Student: The target is the flagellar transcriptional regulator FlhD from Burkholderiaceae: MNSAETLQSIQELNLSYLALAQRLLRDDRAAGMFRLGLSERVADLLAGLTLAQIVKLAACNQLLCFFRINDHQMLSVLATPAKHIDVARTHAAVLLAGQPAEQFA

The starting design is an 86-residue minibinder: SRLLEKLEELERRRETVTHEELNEFIEEAGEAQIELAKKFGLPRMFILLSYLLVDKLKSMSIDEKIRELREFIDYYIEIVEEAEAN

Backbone model:
């Protein structure tokens, strides 16, 4: 994939991400914040962006979303093939990886 | 432009306009936006934007459709005006 195609793919992903994020926050602010891993202040700013602001933000040459699972131990659990992996446990591991303010202890 | 005039007509008739009539106009606006993006060589994301906006708008109430269509069309008028100034 060449550099121009990579940039356009990043822009398309950013646009799709921002559109989804706004919809989630407008439909259910608390659930949207939780699913997106956003603070209240950031969520309110994002939900209120105009079309022009969304387009400008999407045109960035960097991905706006981060890979939530940035802990090799948690990613290794998800990548391990197991015949009876509980989908709920897998989803919990993803949430823990993305929720620095959430602590079990 | 023609889209702006049609939008203004639909706004005047908001008490009687149907979802079907608005959805037809939404599709027309999305197609016109794609044609403009191609004419001015805008990035591929603008074609995606048209599809996303059409999908978003079709699920809205009458009042929300009209309000969001106004923002949509006003934005594309700005894009066209900027492109024509160059």
């Amino acid at each position: 994939m060449n550099s121009a195609e990579t940039l356009q793919s990043i822009q398309e992903l950013n646009l799709s991400y921002l559109a989804l994020a706004q919809r989630l926050l407008r439909d259910d602010r608390a659930a949207g914040m939780f699913r997106l891993g956003l603070s209240e202040r950031v969520a309110d700013l994002l939900a209120g962006l105009t079309l022009a602001q969304i387009v400008k933000l999407a045109a960035c040459n960097q991905l706006l979303c981060f890979f939530r699972i940035n802990d090799h131990q948690m990613l290794s659990v998800l990548a391990t093939p197991a015949k009876h992996i509980d989908v709920a446990r897998t989803h919990a591991a993803v949430l823990l990886a993305g929720q620095p303010a959430e602590q079990f202890a | 432009s023609r889209l702006l005039e049609k939008l203004e007509e639909l706004e005047r008739r908001r008490e009687t306009v149907t979802h079907e009539e608005l959805n037809e106009f939404i599709e027309e606006a999305g197609e016109a936006q794609i044609e403009l993006a191609k004419k001015f060589g805008l990035p591929r994301m603008f074609i995606l934007l048209s599809y996303l906006l059409v999908d978003k708008l079709k699920s809205m109430s009458i009042d929300e459709k009209i309000r969001e269509l106004r923002e949509f069309i006003d934005y594309y008028i700005e894009i066209v005006e900027e492109a024509e100034a160059n």

How does it sit?

Tutor: Every structure and outcome here is a model's prediction, not a measurement. The binder leans mainly on its helix 3, where M45, F46, L48, L49, L52 and L53 cover a hydrophobic patch around target L15, L51 and V55. Binder R44 forms a salt bridge with target E12. From helix 4, Y75 adds packing and E71 hydrogen-bonds to the backbone of target L51.

Student: With that as the current lead, what does L52->K do?

Tutor: It brings a large predicted loss. L52 rests against target L15, and with lysine the binder has no reliable placement. A charge probably suits that greasy surface poorly.

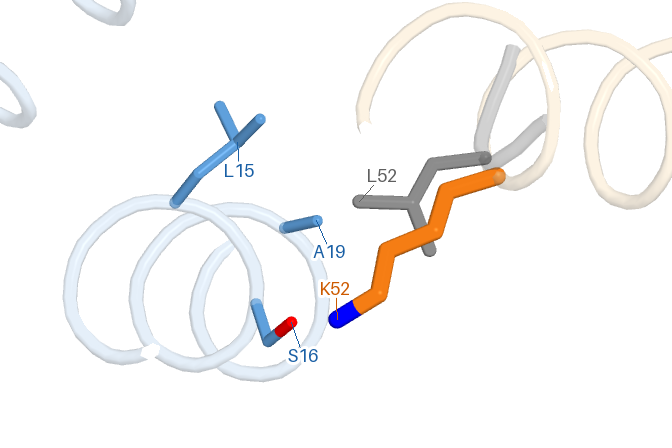
L52->K overlaid on the earlier pose near target L15, S16 and A19, with the old side chain gray, the new one orange and target residues blue. These views use one predicted model apiece and draw its polar contacts as dashes; only those that persist from model to model count as bonds in the text.

Student: And P43->N?

Tutor: The modelled interface deteriorates sharply, leaving the pose uncertain. P43, in the loop before helix 3, only grazes target Q8 and Q11, so its value may lie in stiffening the backbone.

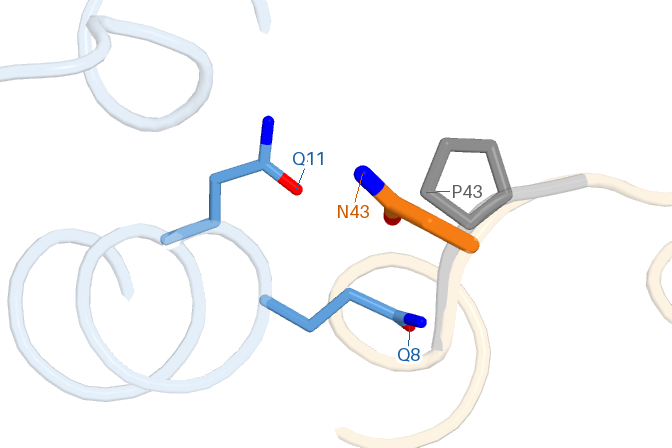
P43->N overlaid on the earlier pose, beside target Q8 and Q11.

Student: What about M45->T?

Tutor: That variant scores far below the lead. M45 reaches among target Q11, L15, V55, A58 and A59. Short, polar threonine probably cannot fill that space, and no dependable complex emerges.

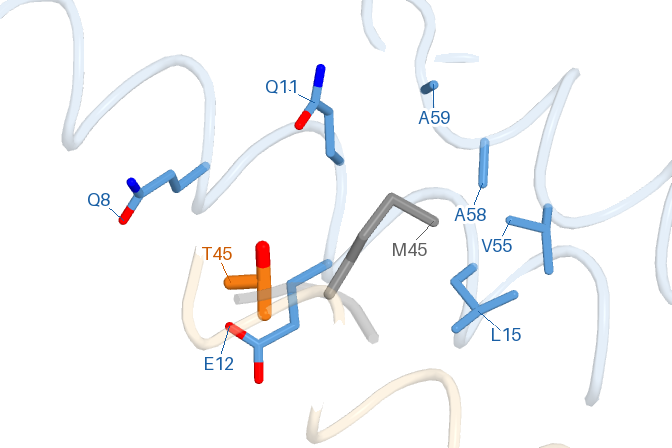
M45->T among target Q11, L15, V55, A58 and A59.

Student: How does I73->V fare?

Tutor: It is predicted to be very damaging. I73, on helix 4, has no lasting contact with the target, so contacts don't explain why the pose becomes doubtful. Perhaps the binder's own packing suffers.

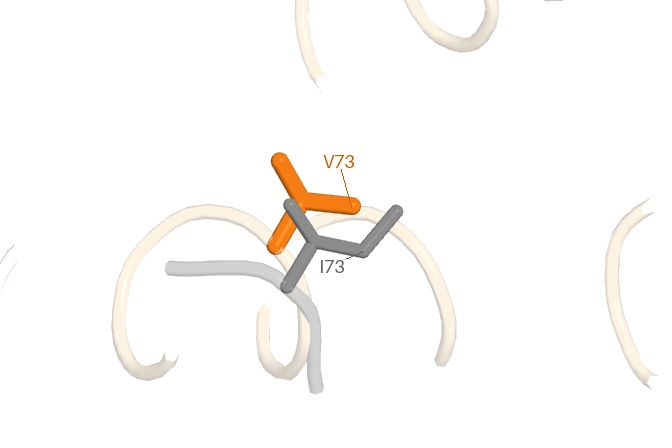
I73->V overlaid on the earlier pose, with no target residue close enough to draw.

Student: What happens with L49->F + Y75->W?

Tutor: The pair is expected to reduce affinity greatly. L49 touches target L15, L51 and V55, while Y75 lies against L51, A52 and V55. The bulkier replacements give no clear docking and may crowd that shared surface, but neither can be blamed alone.

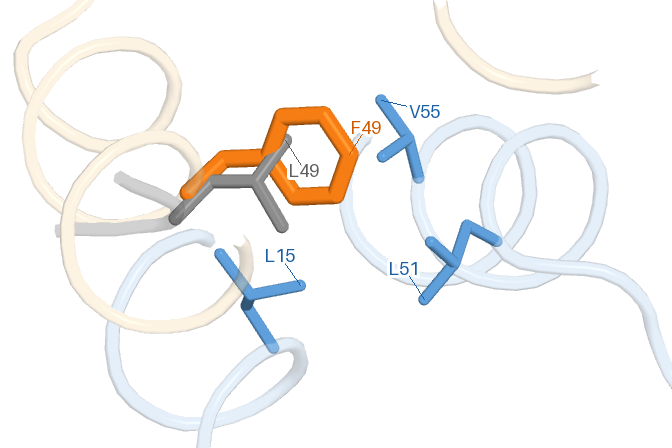
L49->F with target L15, L51 and V55.

Student: And F46->W + F72->I?

Tutor: The predicted loss is large. F46 sits against target V55, and F72 on helix 4 just brushes target L51. Enlarging one ring and removing the other leaves the placement unresolved, and either mutation could be responsible.

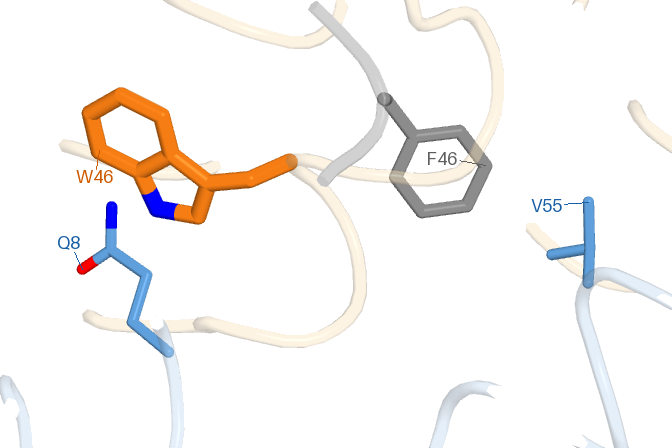
F46->W with target Q8 and V55.

Student: What does M45->I give?

Tutor: It scores far below the lead, with no trustworthy pose. Isoleucine is hydrophobic, but like threonine it branches near the backbone. Together the two variants suggest that the space between target L15 and A59 suits methionine's long, flexible chain.

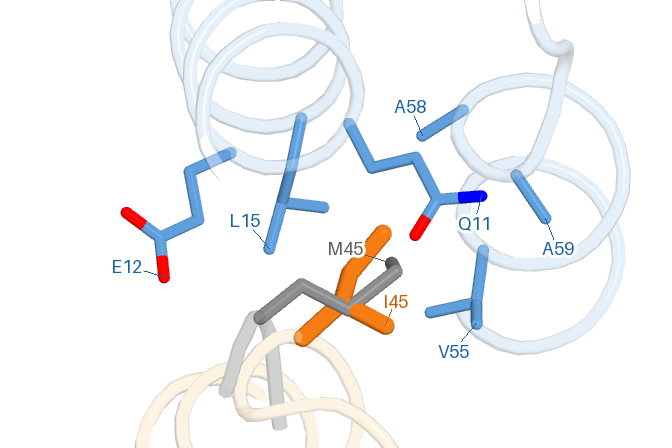
M45->I among target Q11, L15, V55, A58 and A59.

Student: How about L48->Y + E71->D?

Tutor: The modelled interface deteriorates badly, and the new contacts cannot be read with confidence. Tyrosine may be too large where L48 meets target E12 and L15, or aspartate too short for E71's hydrogen bond to target L51.

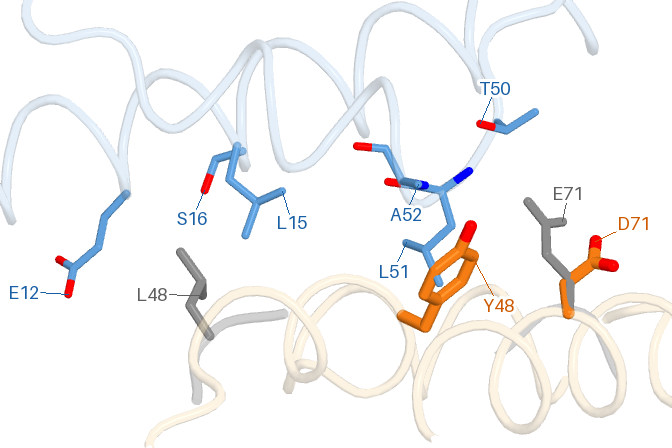
L48->Y + E71->D overlaid on the earlier pose, near target E12, L15, T50 and L51.

Student: And G30->A + L49->Y?

Tutor: This is a predicted gain, and it becomes the current lead. Y49 keeps leucine's contacts with target L51 and V55 but gives up L15. Binder P43 now settles against target Q8, R44 trades packing on Q8 and E12 for hydrogen bonds to Q8 and S9, and F46 loses its packing on V55. Position 30 has no steady target contact either way, though alanine may stabilize helix 2. The credit belongs to the pair.

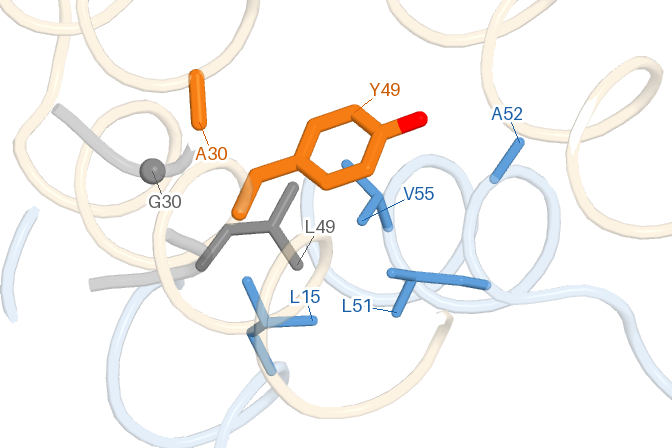
G30->A + L49->Y, with target L15, L51, A52 and V55.

Student: On that lead, what does P43->L + L48->Y do?

Tutor: It is predicted to be severely damaging. P43 touches target Q8 and L48 touches target L15, while the variant has no settled pose. A looser loop or an oversized ring would each fit the earlier results, although L48->Y is not tested alone.

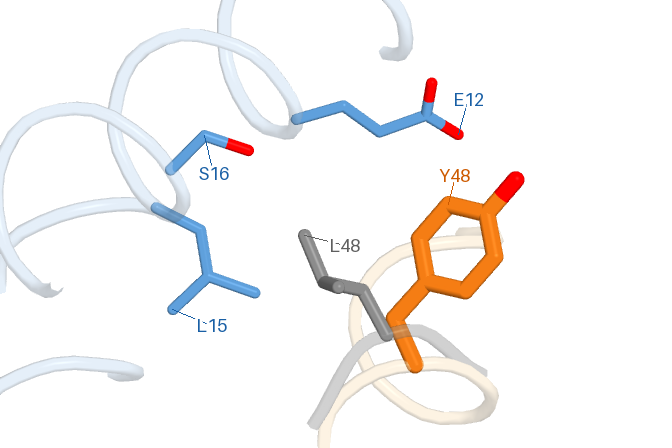
L48->Y with target E12, L15 and S16.

Student: What about L7->F?

Tutor: It scores above the lead and is carried forward. Neither side chain at this helix 1 position stays in touch with the target, so contacts offer no explanation. Phenylalanine might pack better within the binder.

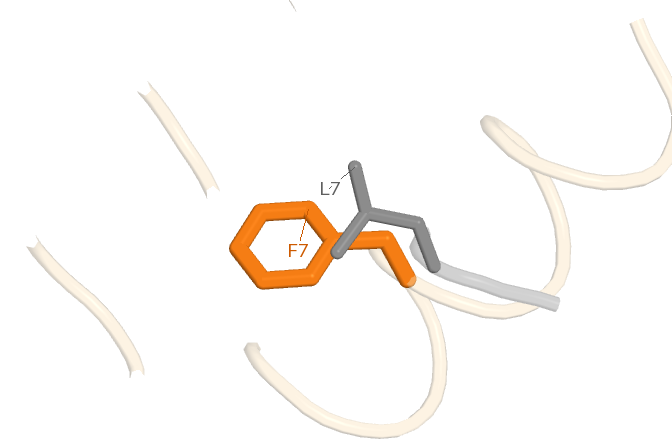
L7->F, with no target residue close enough to draw.

Student: And P43->S + D55->K?

Tutor: Expected affinity falls steeply, and the docking becomes unreliable. Serine removes the proline ring that meets target Q8, consistent with the other P43 losses. However, the charge reversal at D55 on helix 3 could also matter, despite its lack of steady target contact.

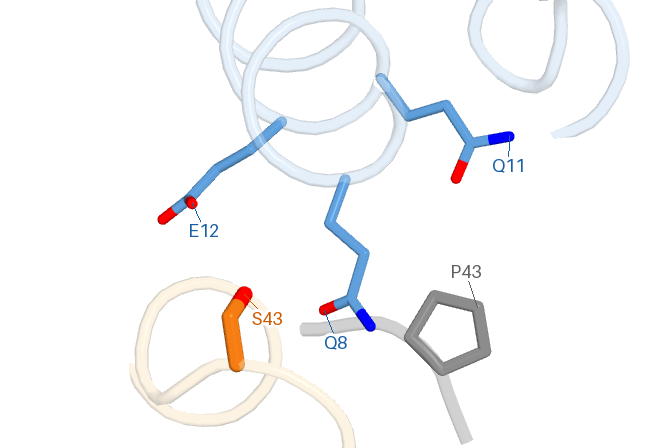
P43->S overlaid on the earlier pose, near target Q8, Q11 and E12.

Student: How does E68->N compare?

Tutor: It scores below the lead. In the current lead, E68 on helix 4 lies against target T50 and hydrogen-bonds to the L51 backbone. Asparagine only skims both, probably because it is shorter. Binder Y49 and E71 gain packing on target A52, without making up the difference.

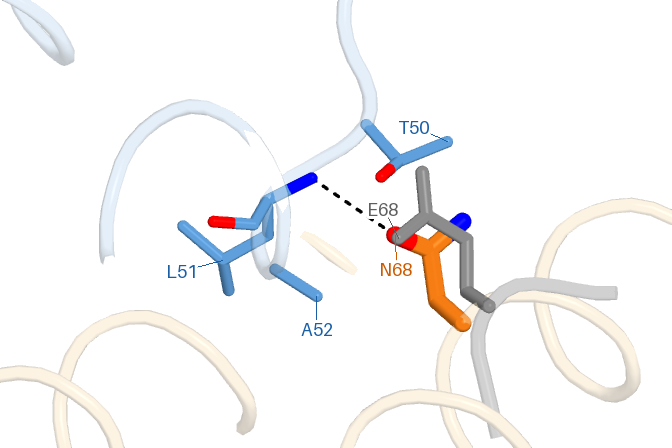
E68->N with target T50, L51 and A52.

Student: What of R67->H + E68->W?

Tutor: A large predicted loss follows, with no convincing pose. R67 hardly reaches target T50, whereas E68 accepts that backbone hydrogen bond, which tryptophan's side chain cannot do. That is a plausible cause, though histidine may contribute.

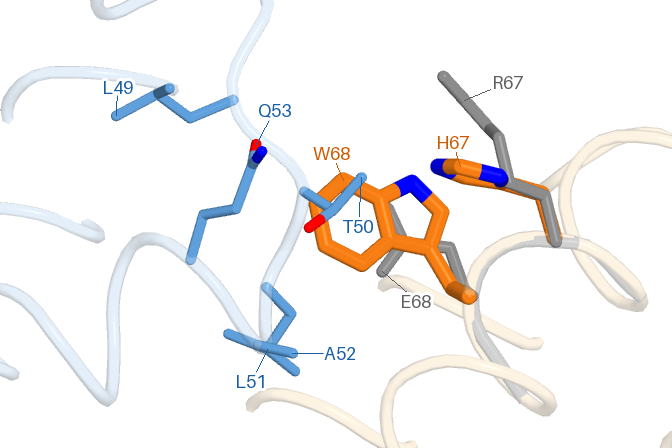
R67->H + E68->W overlaid on the earlier pose, near target T50, L51 and A52.

Student: And S50->G?

Tutor: The modelled interface improves, making this the current lead. Neither serine nor glycine holds a target contact here, but farther along helix 3, K56 gains a hydrogen bond to target Q22, while also approaching the like-charged R26. Removing the side chain may let the helix settle differently.

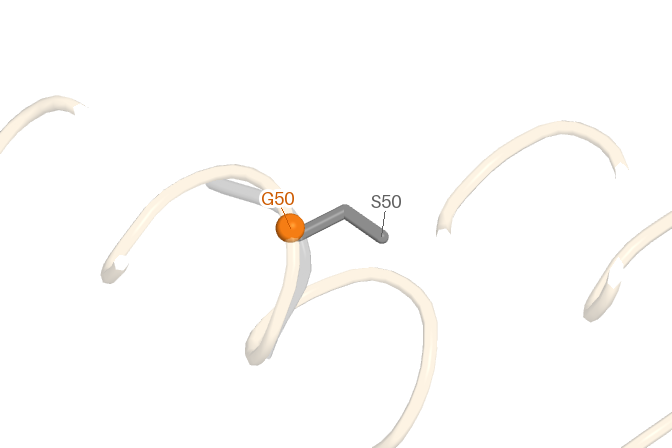
S50->G, with no target residue close enough to draw.

Student: What does L52->K do in this background?

Tutor: It scores far below the lead. L52 now nestles against target L15, A19 and L51. Lysine keeps L15 and L51 but loses A19, and renewed packing of binder R44 on target Q8 and E12 does not compensate. The likely cost in both backgrounds is a charge on a hydrophobic patch.

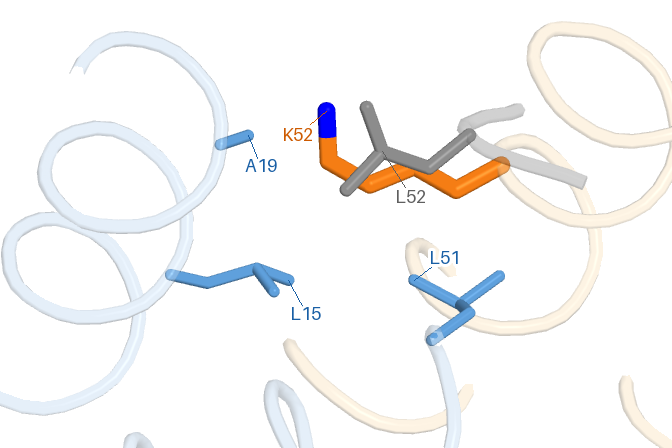
L52->K with target L15, A19 and L51.

Student: Which design is best overall?

Tutor: The one carrying L7->F + G30->A + L49->Y + S50->G, which scores far above the start and has a confidently predicted interface: SRLLEKFEELERRRETVTHEELNEFIEEAAEAQIELAKKFGLPRMFILYGYLLVDKLKSMSIDEKIRELREFIDYYIEIVEEAEAN

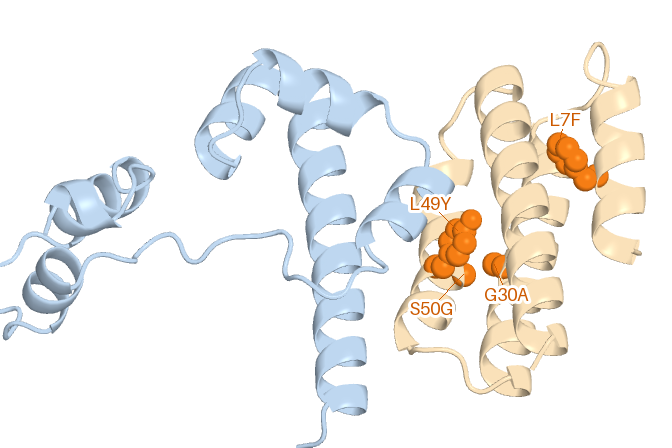
The final complex, with the target pale blue, the binder pale orange and side chains that differ from the start as orange spheres.

Student: So what does this target want from a binder?

Tutor: The predictions favor a closely fitted hydrophobic face over target L15, L51 and V55. On the binder, that means flexible methionine at 45, leucines at 48, 52 and 53, and tyrosines at 49 and 75, with the clearest evidence for M45 and L52.

Around that face they favor proline at 43 and long polar side chains. Binder R44 engages target Q8, S9 and E12, K56 reaches Q22, and E68 and E71 hydrogen-bond to the L51 backbone and T50, respectively. Positions without target contacts matter too, with phenylalanine preferred at 7, glycine at 50 and isoleucine at 73.

They argue against lysine at 52, branching near the backbone at 45, replacing P43 and shortening E68. Larger aromatics at 46, 48, 68 and 75 also look unfavorable, though that evidence comes only from paired mutations.